Q: What are the target and the starting binder?

A: The target is an SH3 domain-containing protein from Alphaproteobacteria, possibly just one domain of it: MAAPEDNGPRRLEVMTDGLVLYSAPATDADTRTEFPRSAVLSNLGCAAVSGEVWCKVIPLRGGNEGYVQAAYLQPAKGPDGIIPTGTDTSKQRARANDFDATSTISCAQEQGQALGQCRAAIARSGGGDATVFVTFQNGFTRHLFFTHGQFMRANATMSGVGTDTDWQLIGDTYTIRVDDQRYEMPKAFLLGK

The starting design is a 63-residue minibinder: MSPVYEFRARILFERLPDRVRRALEEDGEITYVYNAPDGRRYNVKIELRGDWLRFKVYEIPRR

Structure prediction before any mutation:
């Protein structure tokens, strides 16, 4: 399978229990971890090595990269049922003011504030990959990044926050906290339904 | 709403702290909170525009 840079699938799904992550593309290499069936991995590209195809992967939310046997992988569908291919361009599109949709969402700019309204604009890249710009009533905009239907991070601050985040998908609503800011966003807005 | 202040400054990109430079490259901007001596707080956005940094300042509403 090609890497996303060569129009391959962005993610790969594990088709067997106990799929071993190796340090090199060989079954006698050191092992790093195992994946259960249905685990979703980022695709870093596949190649034939000694007559067998190996894929370089990294777990979706981070961790050590490594190699798995391609025979136990298939392209992963996102929560919208789409297998996304090619590089996720949603961040670049959002920065260029190229959005697919806008909506009003609930938000709070400070800890302890009641939820109010923000304007959200979204650039979608399929498979649950998207960039959302959320504008508070004072005009300040936060960037929220999603991969595979999961909140990944917000744009950086000088203090290096963004490591203090939490999120849940409760029913059909994302609840997201970035430092002292809070957001409630419909899943339908993320997926385009 | 528009920012309450907006200004620009010329700065050598290579002389920025690494984390600031990486954020400008990766996200196109970096932000911070300024706590003024009078107790007012502001969101500050720093954007890379060619050879200039553009600063946009937004007053954070009180609770």
């Amino acid at each position: 399978m090609a890497a996303p840079e060569d129009n391959g699938p962005r993610r790969l799904e594990v088709m067997t229990d106990g799929l071993v992550l190796y340090s090199a593309p060989a079954t006698d290499a050191d092992t790093r971890t195992e994946f259960p069936r249905s685990a979703v991995l980022s695709n870093l590209g596949c190649a034939a090595v000694s007559g067998e195809v190996w894929c370089k992967v990294i777990p979706l939310r981070g961790g050590n990269e490594g190699y798995v046997q391609a025979a136990y992988l298939q392209p992963a569908k996102g929560p919208d049922g789409i297998i996304p291919t090619g590089t996720d361009t949603s961040k670049q599109r959002a920065r260029a003011n190229d959005f697919d949709a806008t909506s009003t969402i609930s938000c709070a700019q400070e800890q302890g504030q009641a939820l109010g309204q923000c304007r959200a604009a979204i650039a979608r890249s399929g498979g649950g990959d998207a960039t959302v710009f959320v504008t508070f009533q004072n005009g300040f905009t936060r960037h929220l990044f999603f991969t595979h239907g999961q909140f990944m991070r917000a744009n950086a601050t000088m203090s290096g926050v963004g490591t203090d985040t939490d999120w849940q998908l409760i029913g059909d609503t994302y609840t997201i906290r970035v430092d002292d800011q809070r957001y409630e966003m419909p899943k339908a807005f993320l997926l385009g339904k | 709403m528009s920012p309450v202040y907006e200004f620009r400054a010329r700065i050598l990109f290579e002389r920025l702290p690494d984390r600031v430079r990486r954020a400008l490259e990766e996200d196109g901007e970096i932000t911070y909170v300024y706590n003024a001596p009078d107790g007012r707080r502001y969101n500050v956005k720093i954007e890379l525009r060619g050879d200039w940094l553009r600063f946009k300042v937004y007053e954070i509403p009180r609770r």

Q: Where do they meet?

A: The site includes the target's helical Lys91 and Arg95, strand residues such as Phe140, His143 and Arg153, and loops around Glu110, Asn138 and Met158. Every residue named above 90 is the target's; the rest are the binder's. All structures and binding effects here are computed, not measured.

Q: What does D27W do in the opening round?

A: It makes a far poorer predicted binder. Asp27, in the binder's first helix, forms salt bridges with the target's Lys91 and Arg153 and hydrogen-bonds to the Ala156 backbone. Tryptophan rests against Lys91 and Phe145 but loses those bonds, which probably explains the drop.

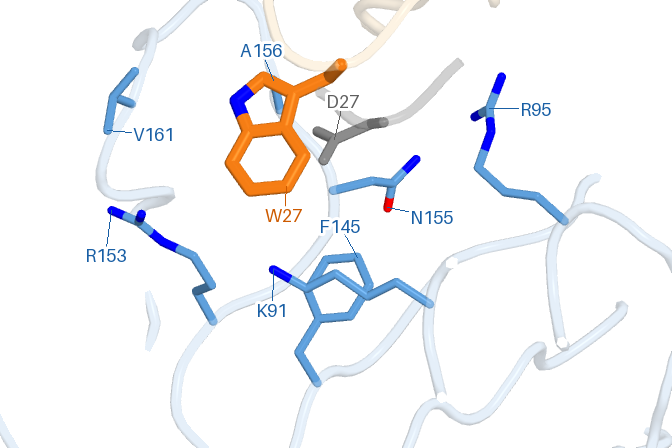
D27W near target Lys91, Phe145 and Arg153, with the old side chain gray, the new one orange and target residues blue. Here and below, any dashes link polar atoms that lie close in one sampled model; the description keeps to bonds found in a majority of the models.

Q: What about R41N, K45M and E59Q?

A: The result is a much poorer predicted binder, with no reliable placement on the target. Strand residue Arg41 pairs with the target's Glu110, and losing that charge may matter. Lys45 only grazes Phe140 and Thr141, while Glu59 bonds to Asn138 through its backbone.

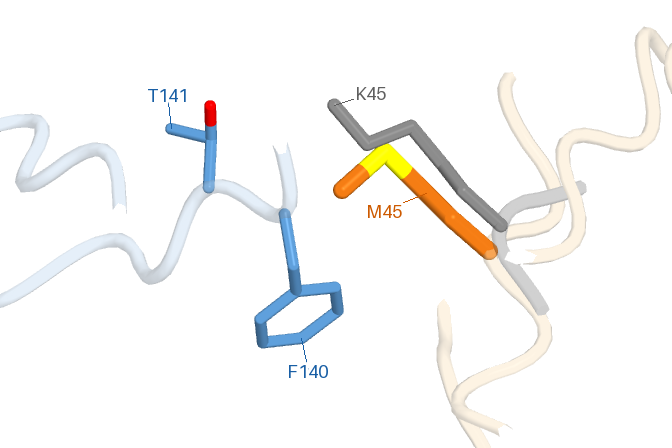
K45M beside target Phe140 and Thr141.

Q: And E25Q, D27K and E29Y?

A: This is a far poorer predicted binder, and its position is uncertain. Lys27 would bring positive charge toward Lys91 and Arg153, a plausible cause. However, Glu29, which touches His143 and bonds to Asn155, changes too, as does the peripheral Glu25.

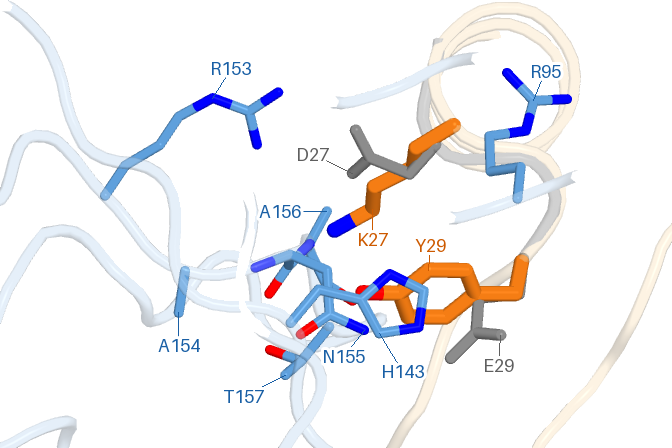
D27K and E29Y overlaid on the earlier design's pose, near target His143, Arg153 and Asn155.

Q: How do E25Q, E26F and Y58L fare?

A: They give a poorer predicted binder. Phenylalanine gives up helix residue Glu26's salt bridges to Lys91 and Arg153. Leu58, on the fourth strand, keeps tyrosine's contact with Gly139 and Phe140 but misses Asn138. Either loss could contribute; position 25 still just brushes Arg95.

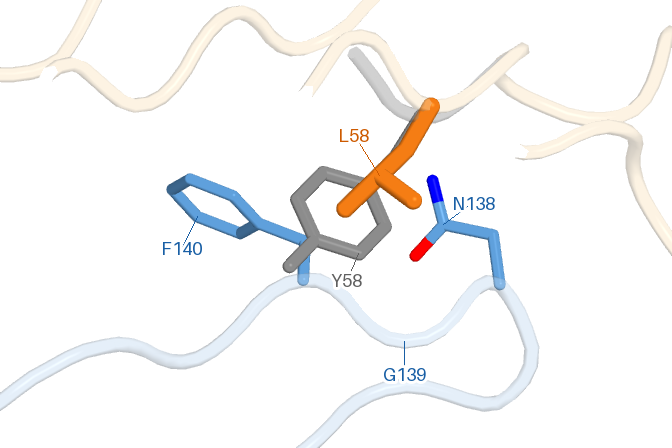
Y58L beside target Asn138, Gly139 and Phe140.

Q: What happens with N43T?

A: That replacement alone yields a poorer predicted binder. From the third strand, Asn43 hydrogen-bonds to the target's Gln109 and Asn138. Threonine still touches Phe140 but makes neither bond, suggesting that the amide's reach matters.

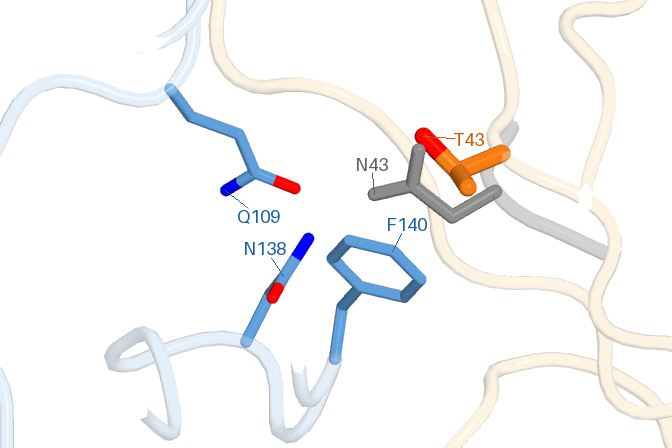
N43T among target Gln109, Asn138 and Phe140.

Q: What of E29K, I60L and R63E?

A: They produce a far poorer predicted binder that cannot be placed with confidence. Charges reverse at position 29, beside His143, and at 63, which bonds to the Gln111 backbone. Ile60's contact with Glu110 may also suffer, so the cause is unresolved.

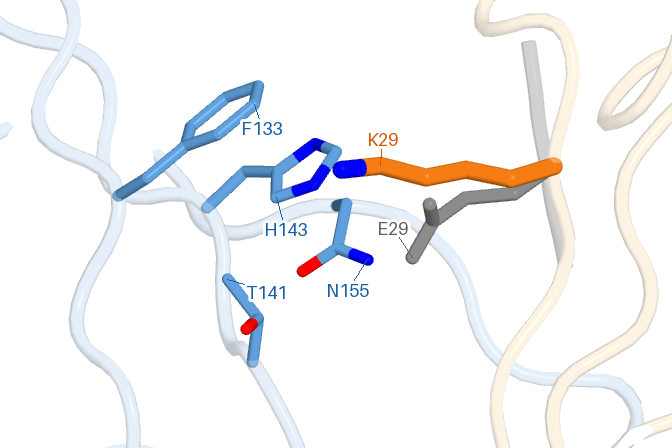
E29K overlaid on the earlier design's pose, near target His143 and Asn155.

Q: And R19Y, T31Q and N43F?

A: Again the variant is a much poorer predicted binder, without a dependable pose. Helix residue Arg19 bonds to the backbone of Thr157 and Met158, and strand residue Thr31 lies against Phe140. Both are altered, and phenylalanine cannot supply Asn43's hydrogen bonds.

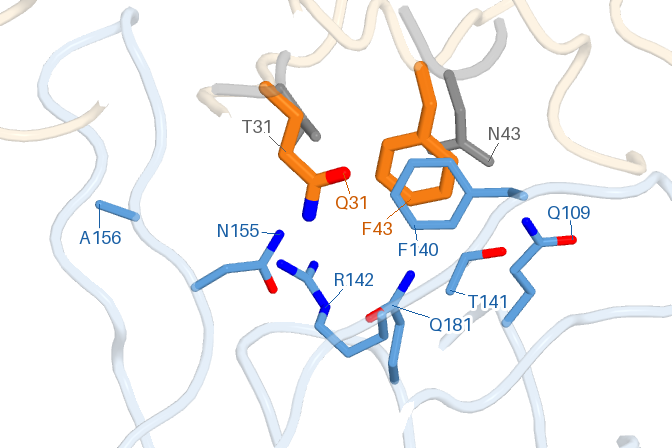
T31Q and N43F near target Gln109, Phe140 and Asn155.

Q: What does I60T do?

A: It is a poorer predicted binder. Threonine, in the binder's tail, still touches Glu110, but Asn43 loses its bonds to Gln109 and Asn138, despite new contacts elsewhere. Isoleucine's bulk may help hold that polar cluster in place.

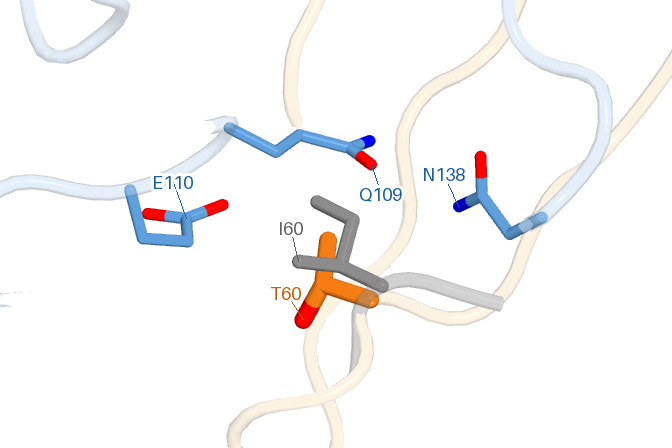
I60T near target Gln109, Glu110 and Asn138.

Q: How about R19S, G28Q and Y58I?

A: Together they make a far poorer predicted binder with no settled pose. Serine lacks Arg19's reach toward Met158, isoleucine lacks Tyr58's ring beside Phe140, and glutamine might strain the loop at Gly28. Their effects cannot be separated.

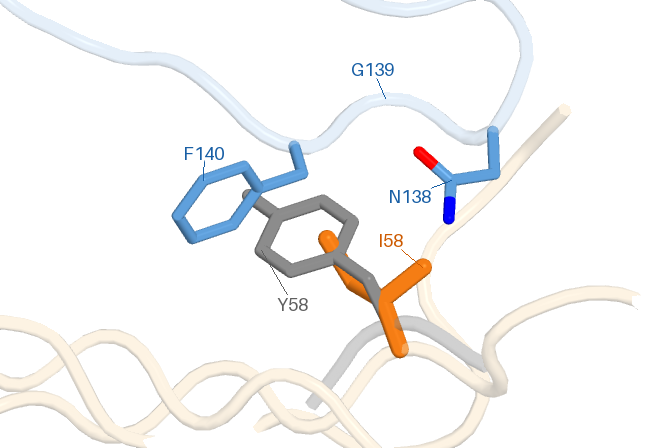
Y58I beside target Asn138, Gly139 and Phe140.

Q: What comes of R63Q?

A: A better predicted binder, which replaces the starting sequence as the working design. The terminal arginine's bond to the Gln111 backbone disappears, and glutamine only skims Glu110 and Gln113. These contacts do not explain the gain.

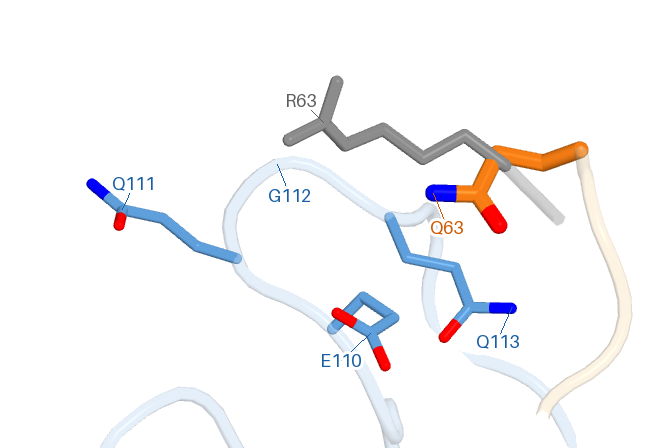
R63Q near target Glu110, Gln111 and Gln113.

Q: And E29T, Y32W and R54E on that working design?

A: The combination is a better predicted binder, and all three carry forward. On the second strand, Thr29 sits against His143 and Asn155 without glutamate's hydrogen bond, while Trp32 keeps the Met158 contact. Position 54 has no lasting contact before or after. Thr31 switches its bond from Arg142 to Asn155, and Lys45 gains one to His143. This rearrangement may help, but no single replacement can be credited.

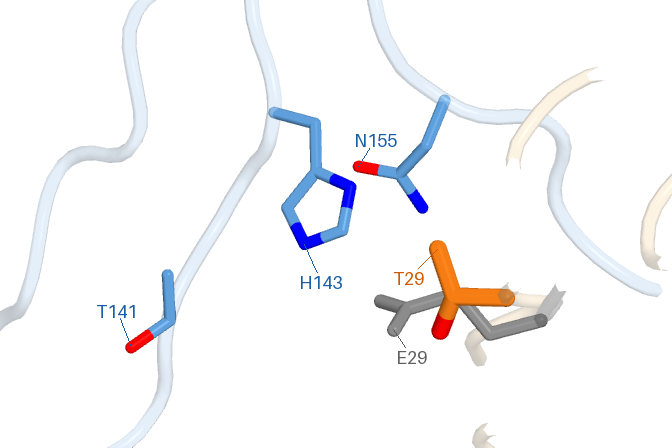
E29T beside target Thr141, His143 and Asn155.

Q: What do N43L, E59R and I60L do?

A: They leave a far poorer predicted binder, its placement unclear. Leucine cannot make Asn43's side-chain bonds, and the other replacements alter the neighbors of Asn138 and Glu110. Disruption of that cluster is a reasonable guess.

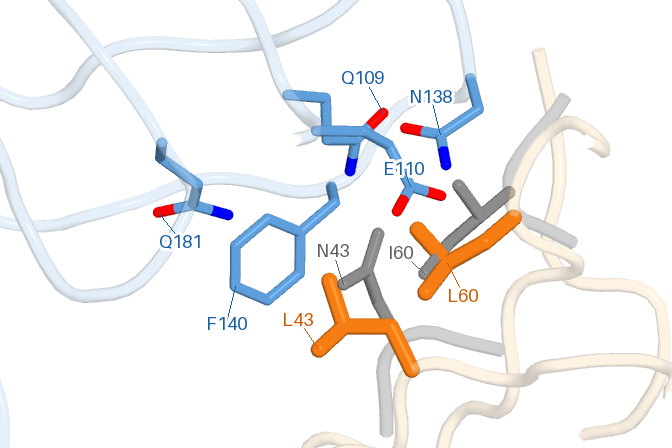
N43L and I60L near target Gln109, Glu110 and Asn138.

Q: How does D27E fare?

A: It is a poorer predicted binder despite keeping the charge. Glutamate retains the Arg153 salt bridge and Ala156 bond but loses Lys91 and Asn155. Aspartate's shorter side chain seems to fit better.

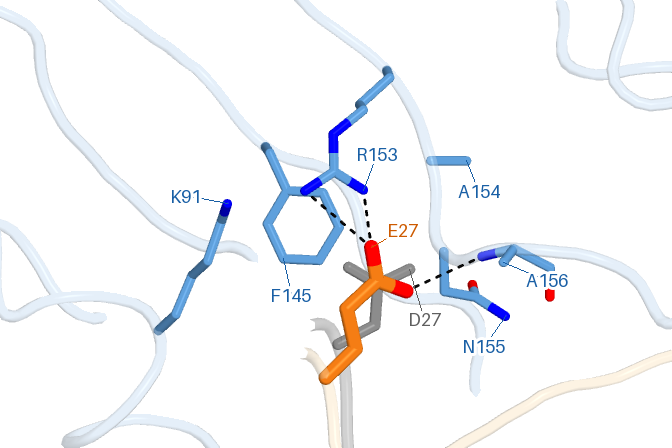
D27E among target Lys91, Arg153 and Ala156.

Q: What about S2P, E26Q and R49K?

A: This round gives a better predicted binder, the new working design. By this point Glu26 only grazes Lys91 and Arg153; Gln26 makes a backbone hydrogen bond with Lys91 and lies against Arg153. Arg19 also gains contact with Met158. Pro2, like serine, hardly reaches Asn138, and Lys49 drops a faint contact with Arg95. Snugger helix contacts may explain the shared gain.

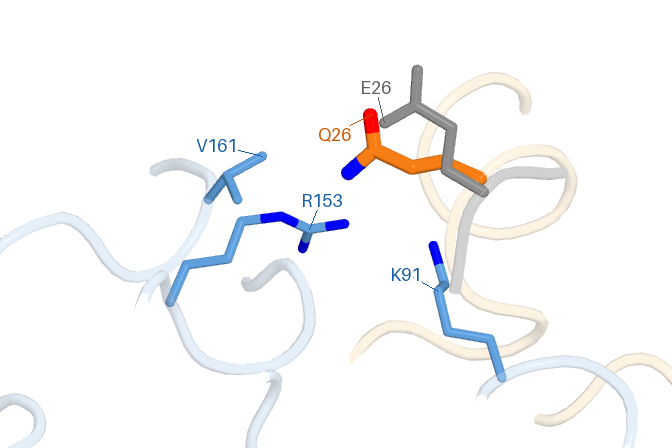
E26Q near target Lys91 and Arg153.

Q: And D27Y, W32F and V44A?

A: The outcome is a much poorer predicted binder with no trustworthy pose. Losing Asp27's salt bridges is the likeliest reason, though the side chains near Met158 and Phe140 also shrink.

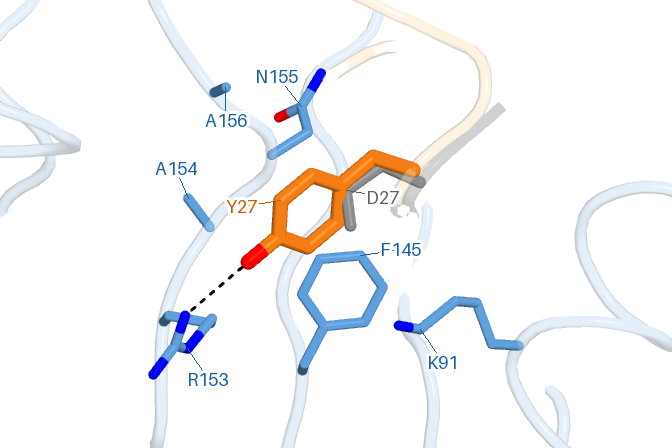
D27Y near target Lys91, Phe145 and Arg153.

Q: What follows from D27T, R41K and V44M?

A: They make a far poorer predicted binder. Lys41 preserves the Glu110 salt bridge, and position 44 remains marginal. Thr27 keeps only the Asn155 contact, which points again to the missing carboxylate.

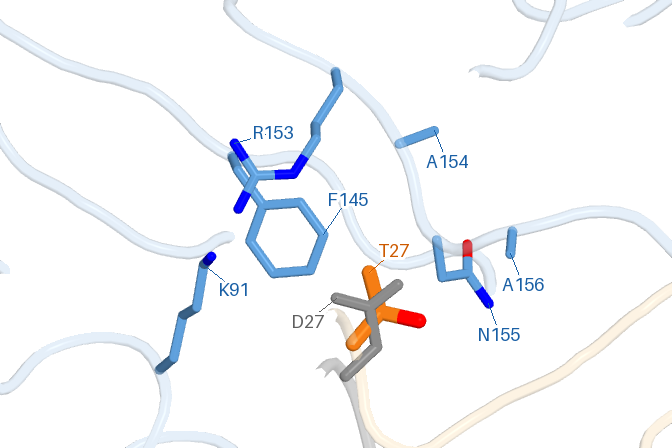
D27T near target Lys91, Arg153 and Asn155.

Q: And R19E, D27R and T29I?

A: This variant is a far poorer predicted binder and cannot be positioned reliably. Arg27 would probably repel Lys91 and Arg153, glutamate cannot donate Arg19's bond to the Met158 backbone, and isoleucine removes a hydroxyl beside His143 and Asn155.

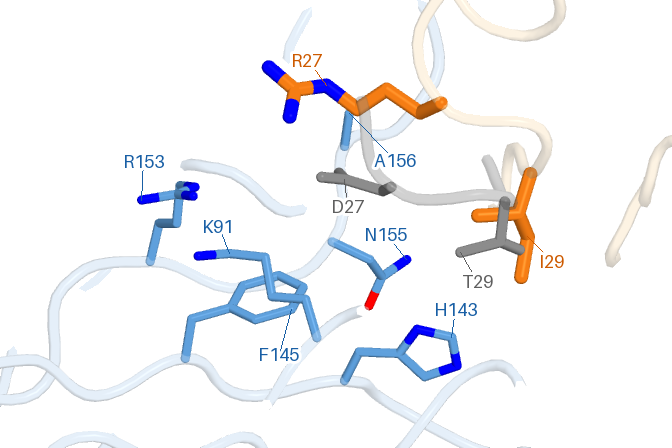
D27R and T29I near target Lys91, His143 and Arg153.

Q: Which design comes out best?

A: The one carrying S2P, E26Q, E29T, Y32W, R49K, R54E and R63Q, a far better predicted binder than the start, with a confidently modelled interface: MPPVYEFRARILFERLPDRVRRALEQDGTITWVYNAPDGRRYNVKIELKGDWLEFKVYEIPRQ

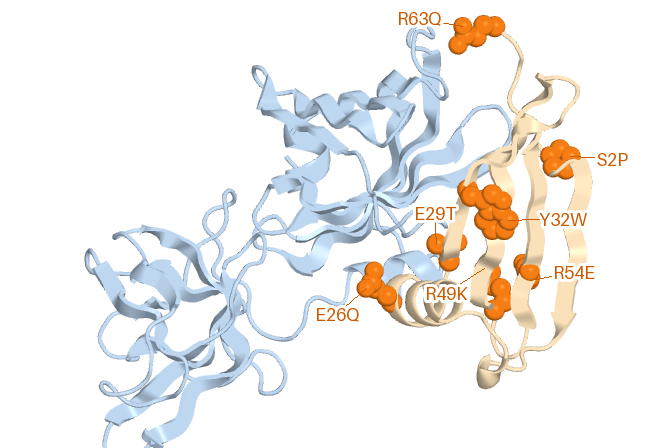
The final complex, with the target pale blue, the binder pale orange and side chains that differ from the start as orange spheres.

Q: What does this target want from a binder?

A: The predictions most clearly favor a short acid, Asp27, facing the target's Lys91 and Arg153. They also favor the amide of Asn43 between Gln109 and Asn138, with Ile60 nearby.

The remaining contacts are less directly tested. The binder's second strand makes backbone bonds from Thr31 to Ala156 and Met158, while Arg19, Val20, Ile30 and Trp32 surround the target's Met158. Aromatic Tyr58 lies against Phe140, and positively charged Arg41 pairs with Glu110. Neutral polar side chains suit positions 26, 29 and 63, though only Gln63 is tested alone.

The predictions argue against lengthening, neutralizing or reversing the acid at 27, removing the amide at 43, or putting threonine at 60.